# Side-chain swaps in a minibinder against a Thermoplasmata zinc metalloprotease

The starting design is a 63-residue minibinder modelled against a zinc metalloprotease from Thermoplasmata, or possibly one domain of it.

Target sequence: MRFPEETEIKKLRKNLDITQSELAAMSGVSQSTIAKMERGVIKGSYDAVTKIFTVLEQEMDRRRQGLRAKDVMTSDVVSVQLGQNIRQASDIMRASGYSQLPVFDGKRAVGSISEYDILNRLREGEKMDDLGARSVGSMMDDPYPVVTEETPVEALTSLLSTTDAVLVSKKGDIVGILTRSDVLKLITAENQ

Starting design: SDDGDSPADQAFIAFLKKLNFAEQVSLLASLIRKARRSGGGRKAVLAQMVKVQIKFMEKKYKR

Predicted structure:
């Protein structure tokens, strides 16, 4: 027995967008029994509870394995434009809470810039006023890899071992971004 | 202790540092599944490992 069944069953079922009738069909526990358990009217038998949680856990695993980039990406891509300077990039990072940003030239991803790169230049002796006035284009790194919106999350996890972020495209346009933090949040959502 | 102070927690963090991001994700998912299906003292140990790993990864991987 993990937690009070009535609260946990309803929470997990609703998160998975499964009806009581569907859970009944999948678990072999009657819909009436599930409804009563969710309302706290009865305490489920060990067998009933085991069948229900087995189905819910299997469905959570199946949903995660079926996730694509479009399902987990951040659609509002916070970025900096090629013609902007390092002070502007730093301000955007601070305001957004991001430690790295893609660099765009219009709609094209042309580079990347990170808080780490800026801090390293300061450690090497560059003055903040001089550094801040430099163009992003003079300092940027290569652009993040681009994947399609249909890319499976498993492939993204592997790619994120060698890059801090990936960009997501739809019909040639950048429509989203994914970071290591986004994947971590996905994994930890199961441990609520 | 609760924030990686114990020798066991410190040893686990040292192990995590040897893994790349994909390996850390795979391990975390495995620990969560094992903790979910365990009981008693085994569950408590696994839950502590999950807590320690999540804290380590959240600190390491910024948005």
């Amino acid at each position: 027995m993990r937690f009070p069944e009535e609260t946990e069953i309803k929470k997990l079922r609703k998160n998975l967008d499964i009806t009581q009738s569907e859970l009944a069909a999948m678990s072999g526990v009657s819909q009436s029994t599930i409804a009563k358990m969710e309302r706290g009217v009865i305490k489920g038998s060990y067998d009933a509870v085991t069948k229900i949680f087995t189905v819910l856990e299997q469905e959570m695993d199946r949903r995660r394995q079926g996730l694509r980039a479009k399902d987990v990406m951040t659609s509002d891509v916070v970025s900096v434009q090629l013609g902007q300077n390092i002070r502007q990039a730093s301000d955007i990072m601070r305001a957004s809470g991001y430690s790295q940003l893609p660099v765009f030239d219009g709609k094209r991803a042309v580079g990347s810039i990170s808080e780490y790169d800026i801090l390293n230049r300061l450690r090497e002796g560059e003055k903040m006023d001089d550094l801040g006035a430099r163009s992003v284009g003079s300092m940027m790194d290569d652009p993040y890899p681009v994947v399609t919106e249909e890319t499976p999350v498993e492939a993204l996890t592997s790619l994120l071992s060698t890059t801090d972020a990936v960009l997501v495209s739809k019909k040639g346009d950048i429509v989203g971004i994914l970071t290591r933090s986004d994947v971590l949040k996905l994994i930890t959502a199961e441990n609520q | 202790s609760d924030d990686g102070d114990s020798p066991a927690d410190q040893a686990f963090i040292a192990f995590l540092k040897k893994l790349n991001f994909a390996e850390q994700v795979s391990l975390l998912a495995s620990l969560i599944r094992k903790a979910r299906r365990s009981g008693g003292g085994r569950k408590a140990v696994l839950a502590q490992m999950v807590k320690v790993q999540i804290k380590f990864m959240e600190k390491k991987y910024k948005r």

The binder's second helix lays Phe21, Val25 and Leu28 on a largely nonpolar target patch around Thr157, Leu160, Val183 and Ile187. Farther along, its Arg36 and Arg37 form salt bridges with target Glu57. The third helix rests on target Leu184 and Thr188, and the binder's tail reaches the target's Tyr98 loop.

All structures and outcomes here come from computer prediction, with no experiment to confirm them. Each mutant is compared with the parent sequence, meaning the best design up to that point, and every swap is in the binder.

## Lys34 to Leu, Ile54 to Thr, Glu58 to Arg

Lys34 has no steady contact, while Ile54 rests on target Thr188 and Glu58 on target Leu184. The mutant is far inferior by the score and is discarded. It has no reliable pose, so the loss cannot be traced to a particular swap.

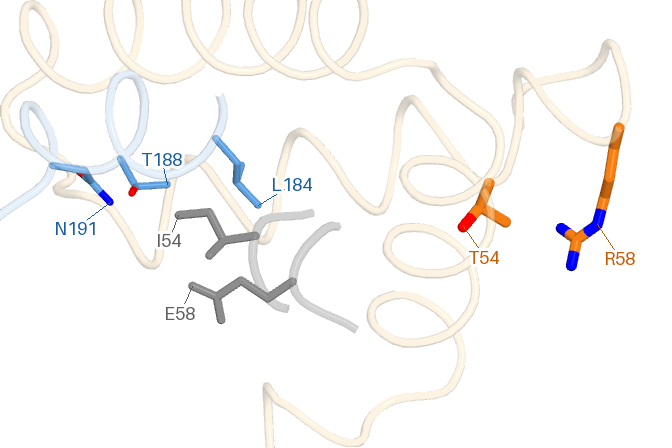
Ile54 to Thr and Glu58 to Arg, overlaid on the parent's pose near target Leu184 and Thr188, with old side chains gray, new ones orange and target residues blue. Only one of the repeated predictions is pictured each time, with dashes for its possible hydrogen bonds; the description keeps to bonds found in a majority of the models.

## Ser6 to Thr, Ile32 to Phe, Lys43 to Arg

Of these residues, only Ile32 has a steady partner, target Asn191. The predicted effect is positive, and the mutant becomes the parent sequence. Phe32 keeps that contact, Arg43 forms a salt bridge with target Glu8, and Thr6 makes no lasting contact. The new charge pair or the broader ring may help, but their effects are not separated.

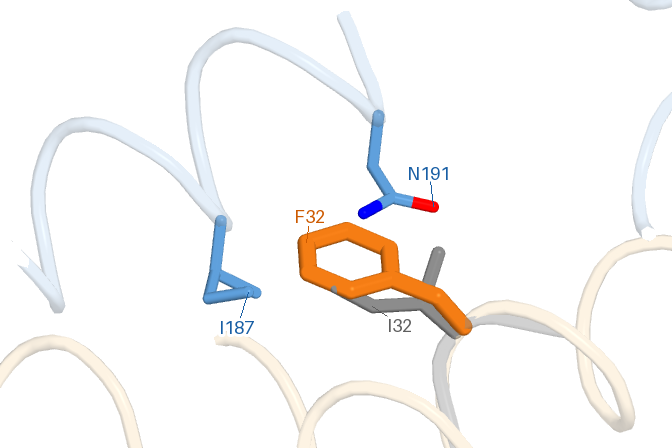
Ile32 to Phe beside target Ile187 and Asn191, with the old binder overlaid on the new pose.

## Arg37 to His, Gly40 to Ile, Arg63 to Glu

Arg37 bonds to target Thr54 and Glu57, Gly40 grazes target Arg2, and Arg63 lies on target Tyr98 while hydrogen-bonding to Ser99. The combination is predicted to be severely damaging and is dropped. No dependable pose emerges. Losing the charge that pairs with Glu57 is one plausible cause, and replacing a flexible loop glycine is another.

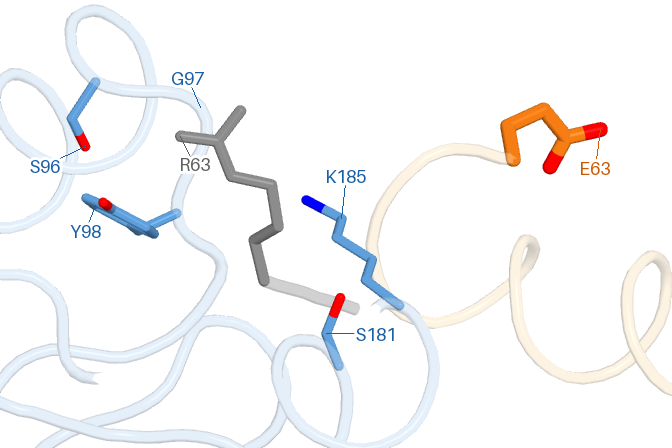
Arg63 to Glu, overlaid on the parent's pose near target Tyr98 and Lys185.

## Met49 to Arg, Ile54 to Thr

Met49 has no stable partner, and Ile54 sits against target Thr188. This mutant is superior by the score, so both swaps carry forward. Arg49 also lacks a partner, and Thr54 only brushes target Leu184 and Thr188. Elsewhere, binder Val25 gains target Val183, Phe32 gains target Ile187, and Arg63 hydrogen-bonds to target Tyr98. The benefit may come from slight reseating of the binder, and threonine at 54 is evidently acceptable in this setting.

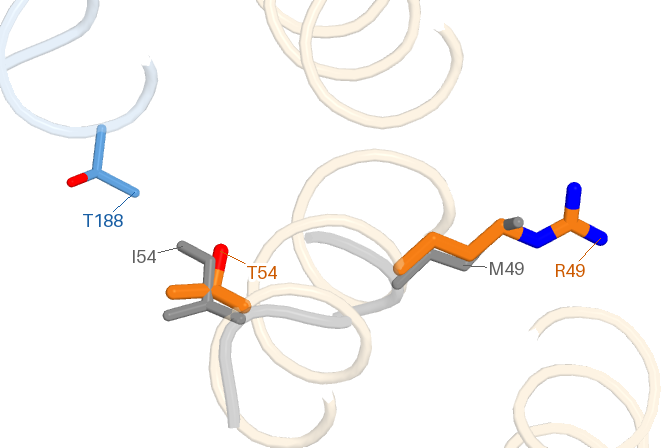
Ile54 to Thr and Met49 to Arg, shown with target Thr188.

## Tyr61 to Arg

Tyr61, in the binder's tail, lies against target Arg180. The predicted effect is strongly negative, and the tyrosine stays. Arg61 only skims target Ser181, and the recently gained contacts of binder Val25 and Arg63 disappear. An aromatic ring probably suits the side chain of Arg180 much better than a second positive charge does.

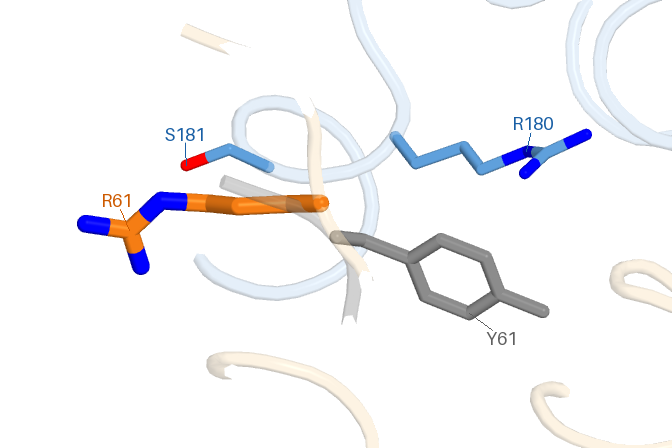
Tyr61 to Arg beside target Arg180 and Ser181.

## Leu28 to Ile, Arg33 to Leu

Leu28 contacts target Ile187, while Arg33 lies on target Glu57, close to the like-charged target Arg64. By the score the mutant is far inferior, and it is set aside. Leu33 meets target Glu57 and Met60, but Ile28 hardly reaches Ile187. Binder Phe32 also loses Ile187, and Arg36 trades its salt bridge with Glu57 for one with target Glu8. Poorer packing around Ile187 may outweigh any relief of charge repulsion.

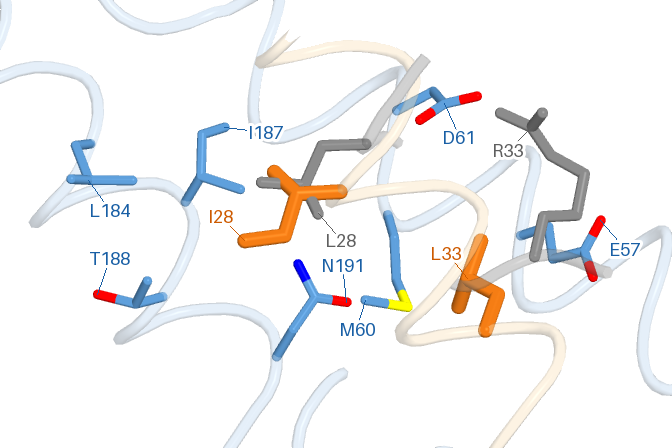
Arg33 to Leu and Leu28 to Ile, with target Glu57, Met60 and Ile187.

## Asn20 to Lys, Leu28 to Ile, Met57 to Val

These binder residues touch target Ser161, Ile187 and Leu184, respectively. The swaps are predicted to be highly damaging and are not kept. The model finds no convincing placement. Isoleucine and valine branch close to the backbone and may fit the two nonpolar contacts poorly, though Lys20 could also contribute.

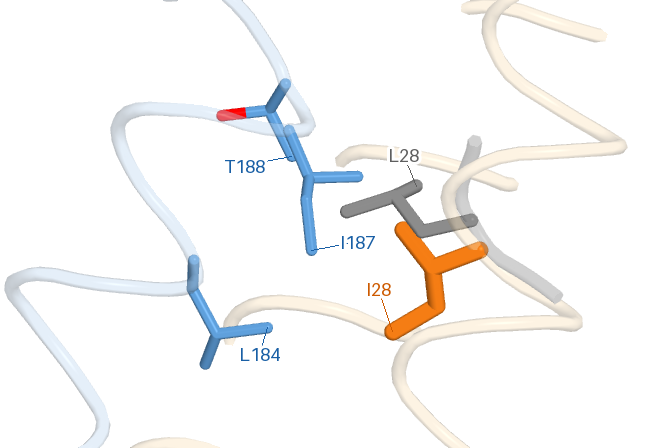
Leu28 to Ile near target Leu184, Ile187 and Thr188.

## Ala29 to Pro, Phe32 to Leu, Arg37 to Gln

Ala29 just reaches target Ile187, Phe32 covers target Ile187, Thr188 and Asn191, and Arg37 bonds to target Thr54 and Glu57. The predicted effect is large and negative, leaving the parent sequence in place. Pro29 has no steady contact, Leu32 touches target Phe3 and Asn191, and Gln37 merely grazes target Tyr46. A proline within the helix, a smaller side chain at 32 and a lost salt bridge could each be costly.

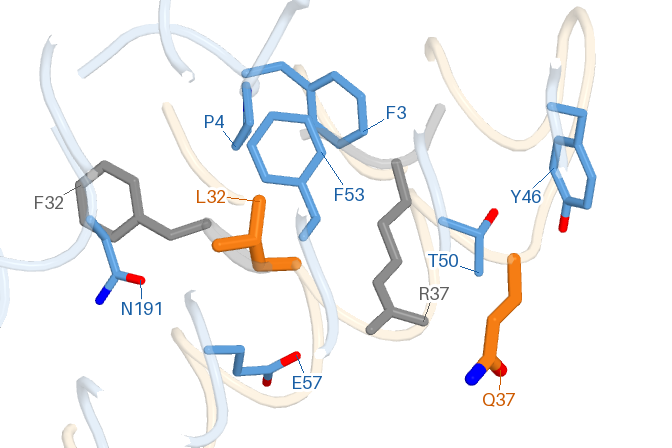
Phe32 to Leu and Arg37 to Gln, with target Phe3, Tyr46, Glu57 and Asn191.

## Phe32 to Leu, Arg36 to His, Arg63 to Met

Phe32 spans target Ile187, Thr188 and Asn191. Arg36 lies on target Leu12 and Phe53 and bonds to Glu57 and Asn191, while Arg63 holds target Tyr98 and Ser99. The mutant proves far inferior by the score and is rejected. Leu32 keeps only Asn191, His36 has no lasting partner, and Met63 shifts to target Gln100 and Thr179. The loss is probably shared among these weakened sites.

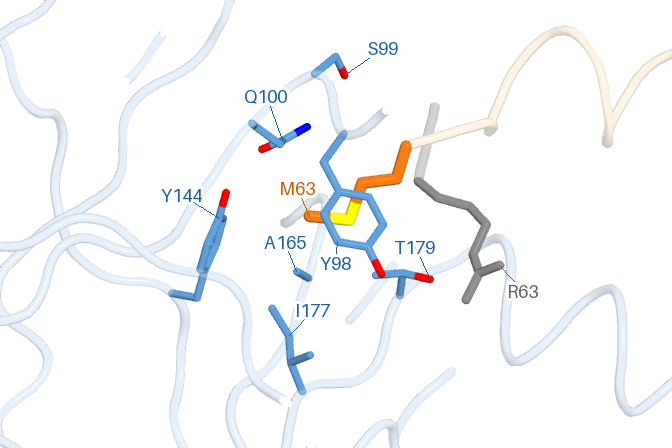
Arg63 to Met, with target Tyr98, Ser99, Gln100 and Thr179.

## Arg36 to Asp

Arg36 packs against target Leu12 and Phe53, pairs with Glu57 and hydrogen-bonds to Asn191. This swap is predicted to be very damaging, so the arginine remains. No trustworthy pose is found. Aspartate is probably too short to span the site, and it would bring a negative charge toward Glu57. The detachment of His36 also fits a need for length and positive charge.

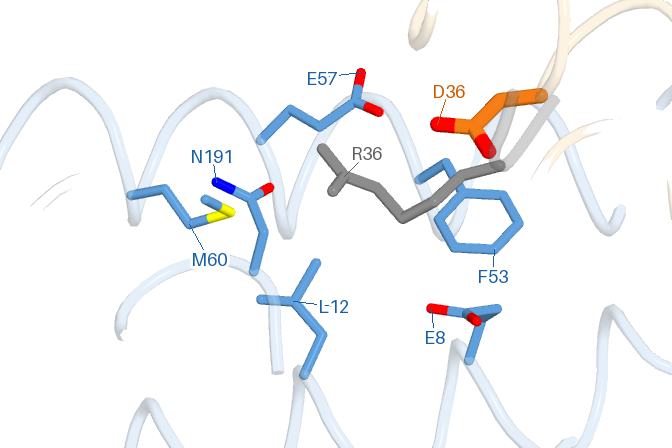
Arg36 to Asp, overlaid on the parent's pose among target Leu12, Phe53, Glu57 and Asn191.

## Leu28 to Lys

Leu28 makes a nonpolar contact with target Ile187. The predicted effect of the swap is sharply negative, and leucine is retained. The binder has no settled position. Burying a charge against Ile187 is likely costly, and the mutants carrying Ile28 suggest that shape may matter too.

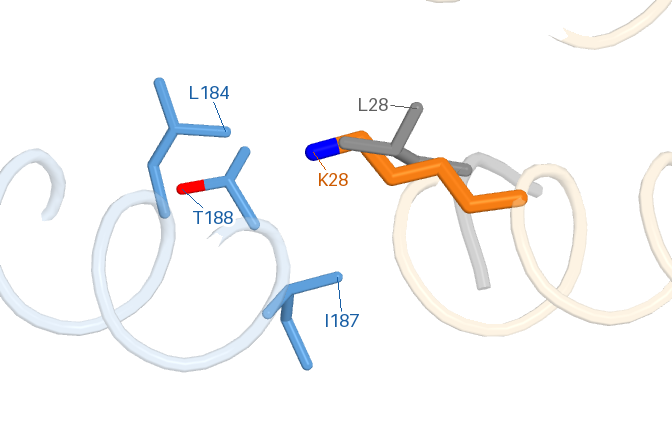
Leu28 to Lys, overlaid on the parent's pose near target Leu184 and Ile187.

## Ala22 to Ser, Leu28 to Phe, Tyr61 to Asp

Ala22 touches target Thr157 and hydrogen-bonds through its backbone to target Ser161. Leu28 meets target Ile187, and Tyr61 meets target Arg180. The result is far inferior by the score and goes no further. With the pose uncertain, crowding by Phe28 and loss of the ring at 61 are only candidate explanations.

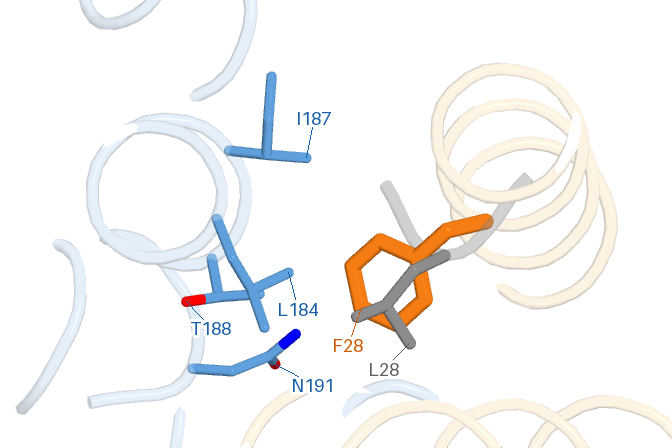
Leu28 to Phe near target Leu184, Ile187, Thr188 and Asn191.

## Leu28 to Gln, Phe32 to Ser

Both residues lie on target Ile187, and Phe32 extends to target Thr188 and Asn191. The pair is predicted to be heavily damaging and is discarded. No reliable complex is modelled. Two polar replacements presumably remove much of the nonpolar surface that covers this target helix.

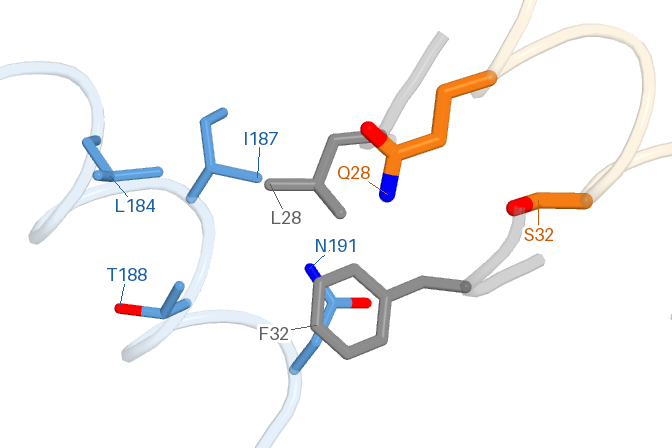
Leu28 to Gln and Phe32 to Ser, overlaid on the parent's pose near target Ile187 and Asn191.

## Arg33 to Tyr, Arg63 to Lys

Arg33 rests on target Glu57, and Arg63 contacts target Tyr98 and Ser99. The predicted effect is strongly negative, so both arginines stay. Tyr33 still meets Glu57, and Lys63 keeps the Tyr98 packing and the bonds to Ser99 but loses the hydrogen bond to Tyr98. Binder Val25 and Arg36 lose target Val183 and Leu12, respectively. These modest changes do not readily explain so large a drop.

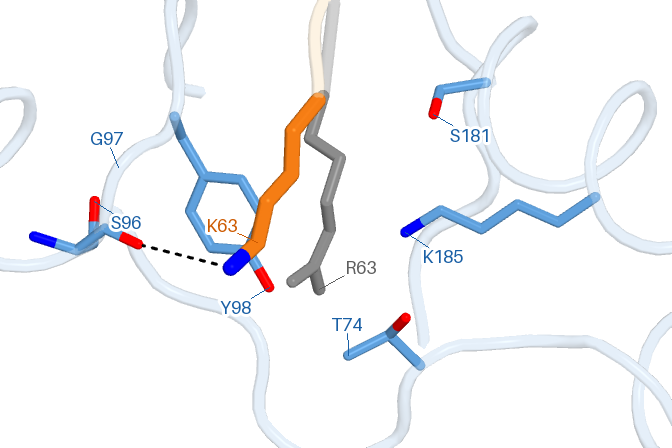
Arg63 to Lys near target Ser96, Tyr98 and Lys185.

## Ala29 to Gln

Ala29 makes only glancing contact with target Ile187. The swap is predicted to be advantageous, and the mutant takes over as the parent sequence. Gln29 packs against Ile187, and binder Arg33 gains a salt bridge with target Asp61, although Val25 loses target Val183. The longer, helix-compatible side chain probably fills space that alanine leaves open.

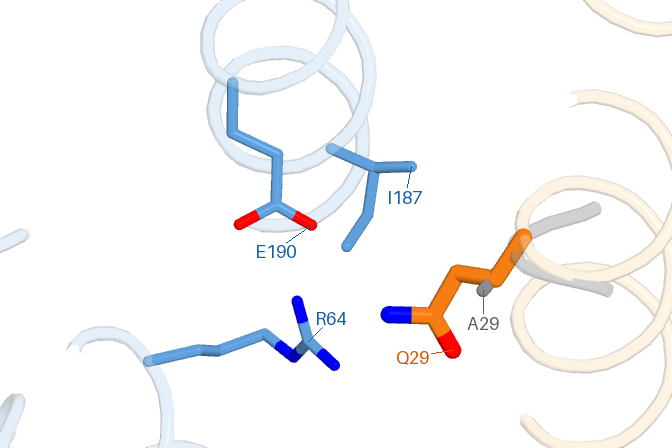
Ala29 to Gln, with target Arg64, Ile187 and Glu190.

## Phe32 to His, Gly40 to Lys, Arg43 to Gln

Phe32 lies on target Ile187 and Asn191. Gly40 brushes target Arg2, and Arg43 now only brushes target Pro4 and Glu8. The mutant is inferior by the score and is not adopted. His32 keeps only Asn191, Lys40 has no steady partner, and Gln43 rests on Pro4. Reduced cover of Ile187 may contribute, as may the lost charge at 43.

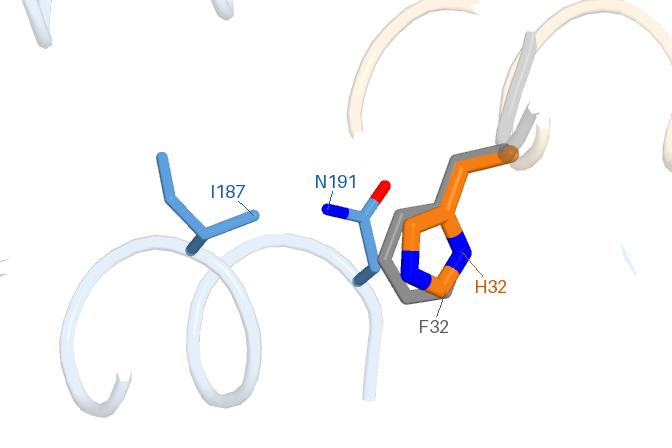
Phe32 to His beside target Ile187 and Asn191.

## Arg43 to Met

Arg43 lightly touches target Pro4 and Glu8. The swap is predicted to be severely damaging, and arginine is kept. Met43 has no stable contact. Binder Phe21 and Arg36 gain contacts, but Leu28 leaves target Ile187, Asn20 loses a hydrogen bond to target Ser161, and Lys62 leaves target Ser99. A positive charge near Glu8 may help orient the binder, though the faint local contacts do not account for the size of the loss.

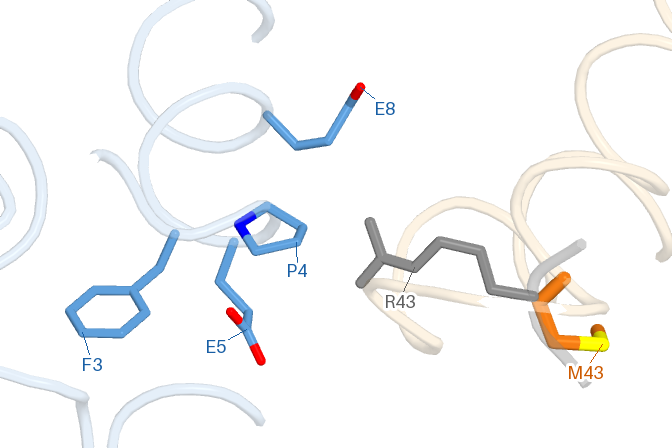
Arg43 to Met near target Phe3, Pro4, Glu5 and Glu8.

## Arg37 to Tyr

Arg37 lies on target Phe53, hydrogen-bonds to Thr54 and forms a salt bridge with Glu57. The predicted effect is negative, and the parent sequence stands. Tyr37 packs against target Pro4, Phe53 and Glu57 but makes neither polar bond. Packing alone appears not to replace those bonds, in keeping with the mutants carrying His37 or Gln37.

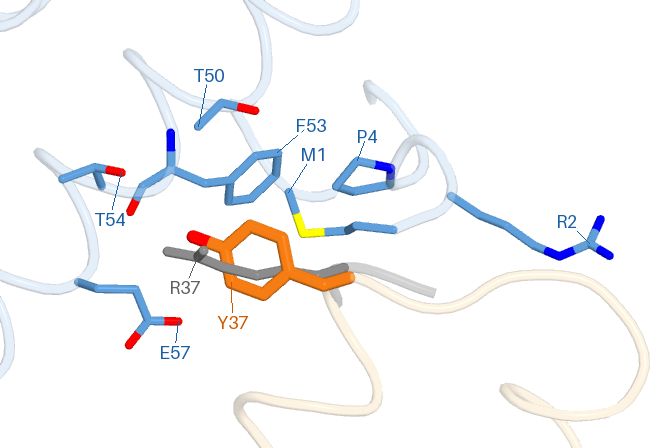
Arg37 to Tyr, with target Pro4, Phe53, Thr54 and Glu57.

## What the target wants from a binder

The best design is the Ala29 to Gln mutant, which also carries Thr6, Phe32, Arg43, Arg49 and Thr54. It is far superior to the starting design by the score, and its interface is predicted with confidence.

Final design: SDDGDTPADQAFIAFLKKLNFAEQVSLLQSLFRKARRSGGGRRAVLAQRVKVQTKFMEKKYKR

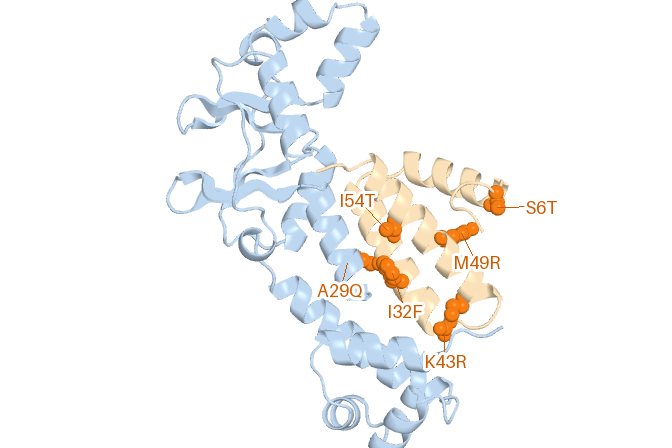
The final complex, with the target pale blue, the binder pale orange and side chains that differ from the start as orange spheres.

The predictions favor close packing around target Ile187, supplied by binder Leu28, Gln29 and Phe32. Every mutant that replaces Leu28 fares far worse, although only lysine is tested alone. Binder Phe21 and Val25 extend this surface toward target Thr157 but are never varied, and Met57 and Glu58 cover target Leu184.

Along the target's acidic side, the predictions favor long, positive side chains: binder Arg36 and Arg37 at Glu57, Arg43 near Glu8 and, less certainly, Arg33 at Asp61. In the tail they favor Tyr61 against target Arg180 and, on evidence from combined swaps only, Arg63 at the target's Tyr98 loop.

The clearest predicted penalties come from a charge at binder position 28, an acid at 36, arginine at 61 and loss of the positive charge at 37 or 43. Combined swaps also argue against smaller or more polar residues at 32 and proline within the contact helix.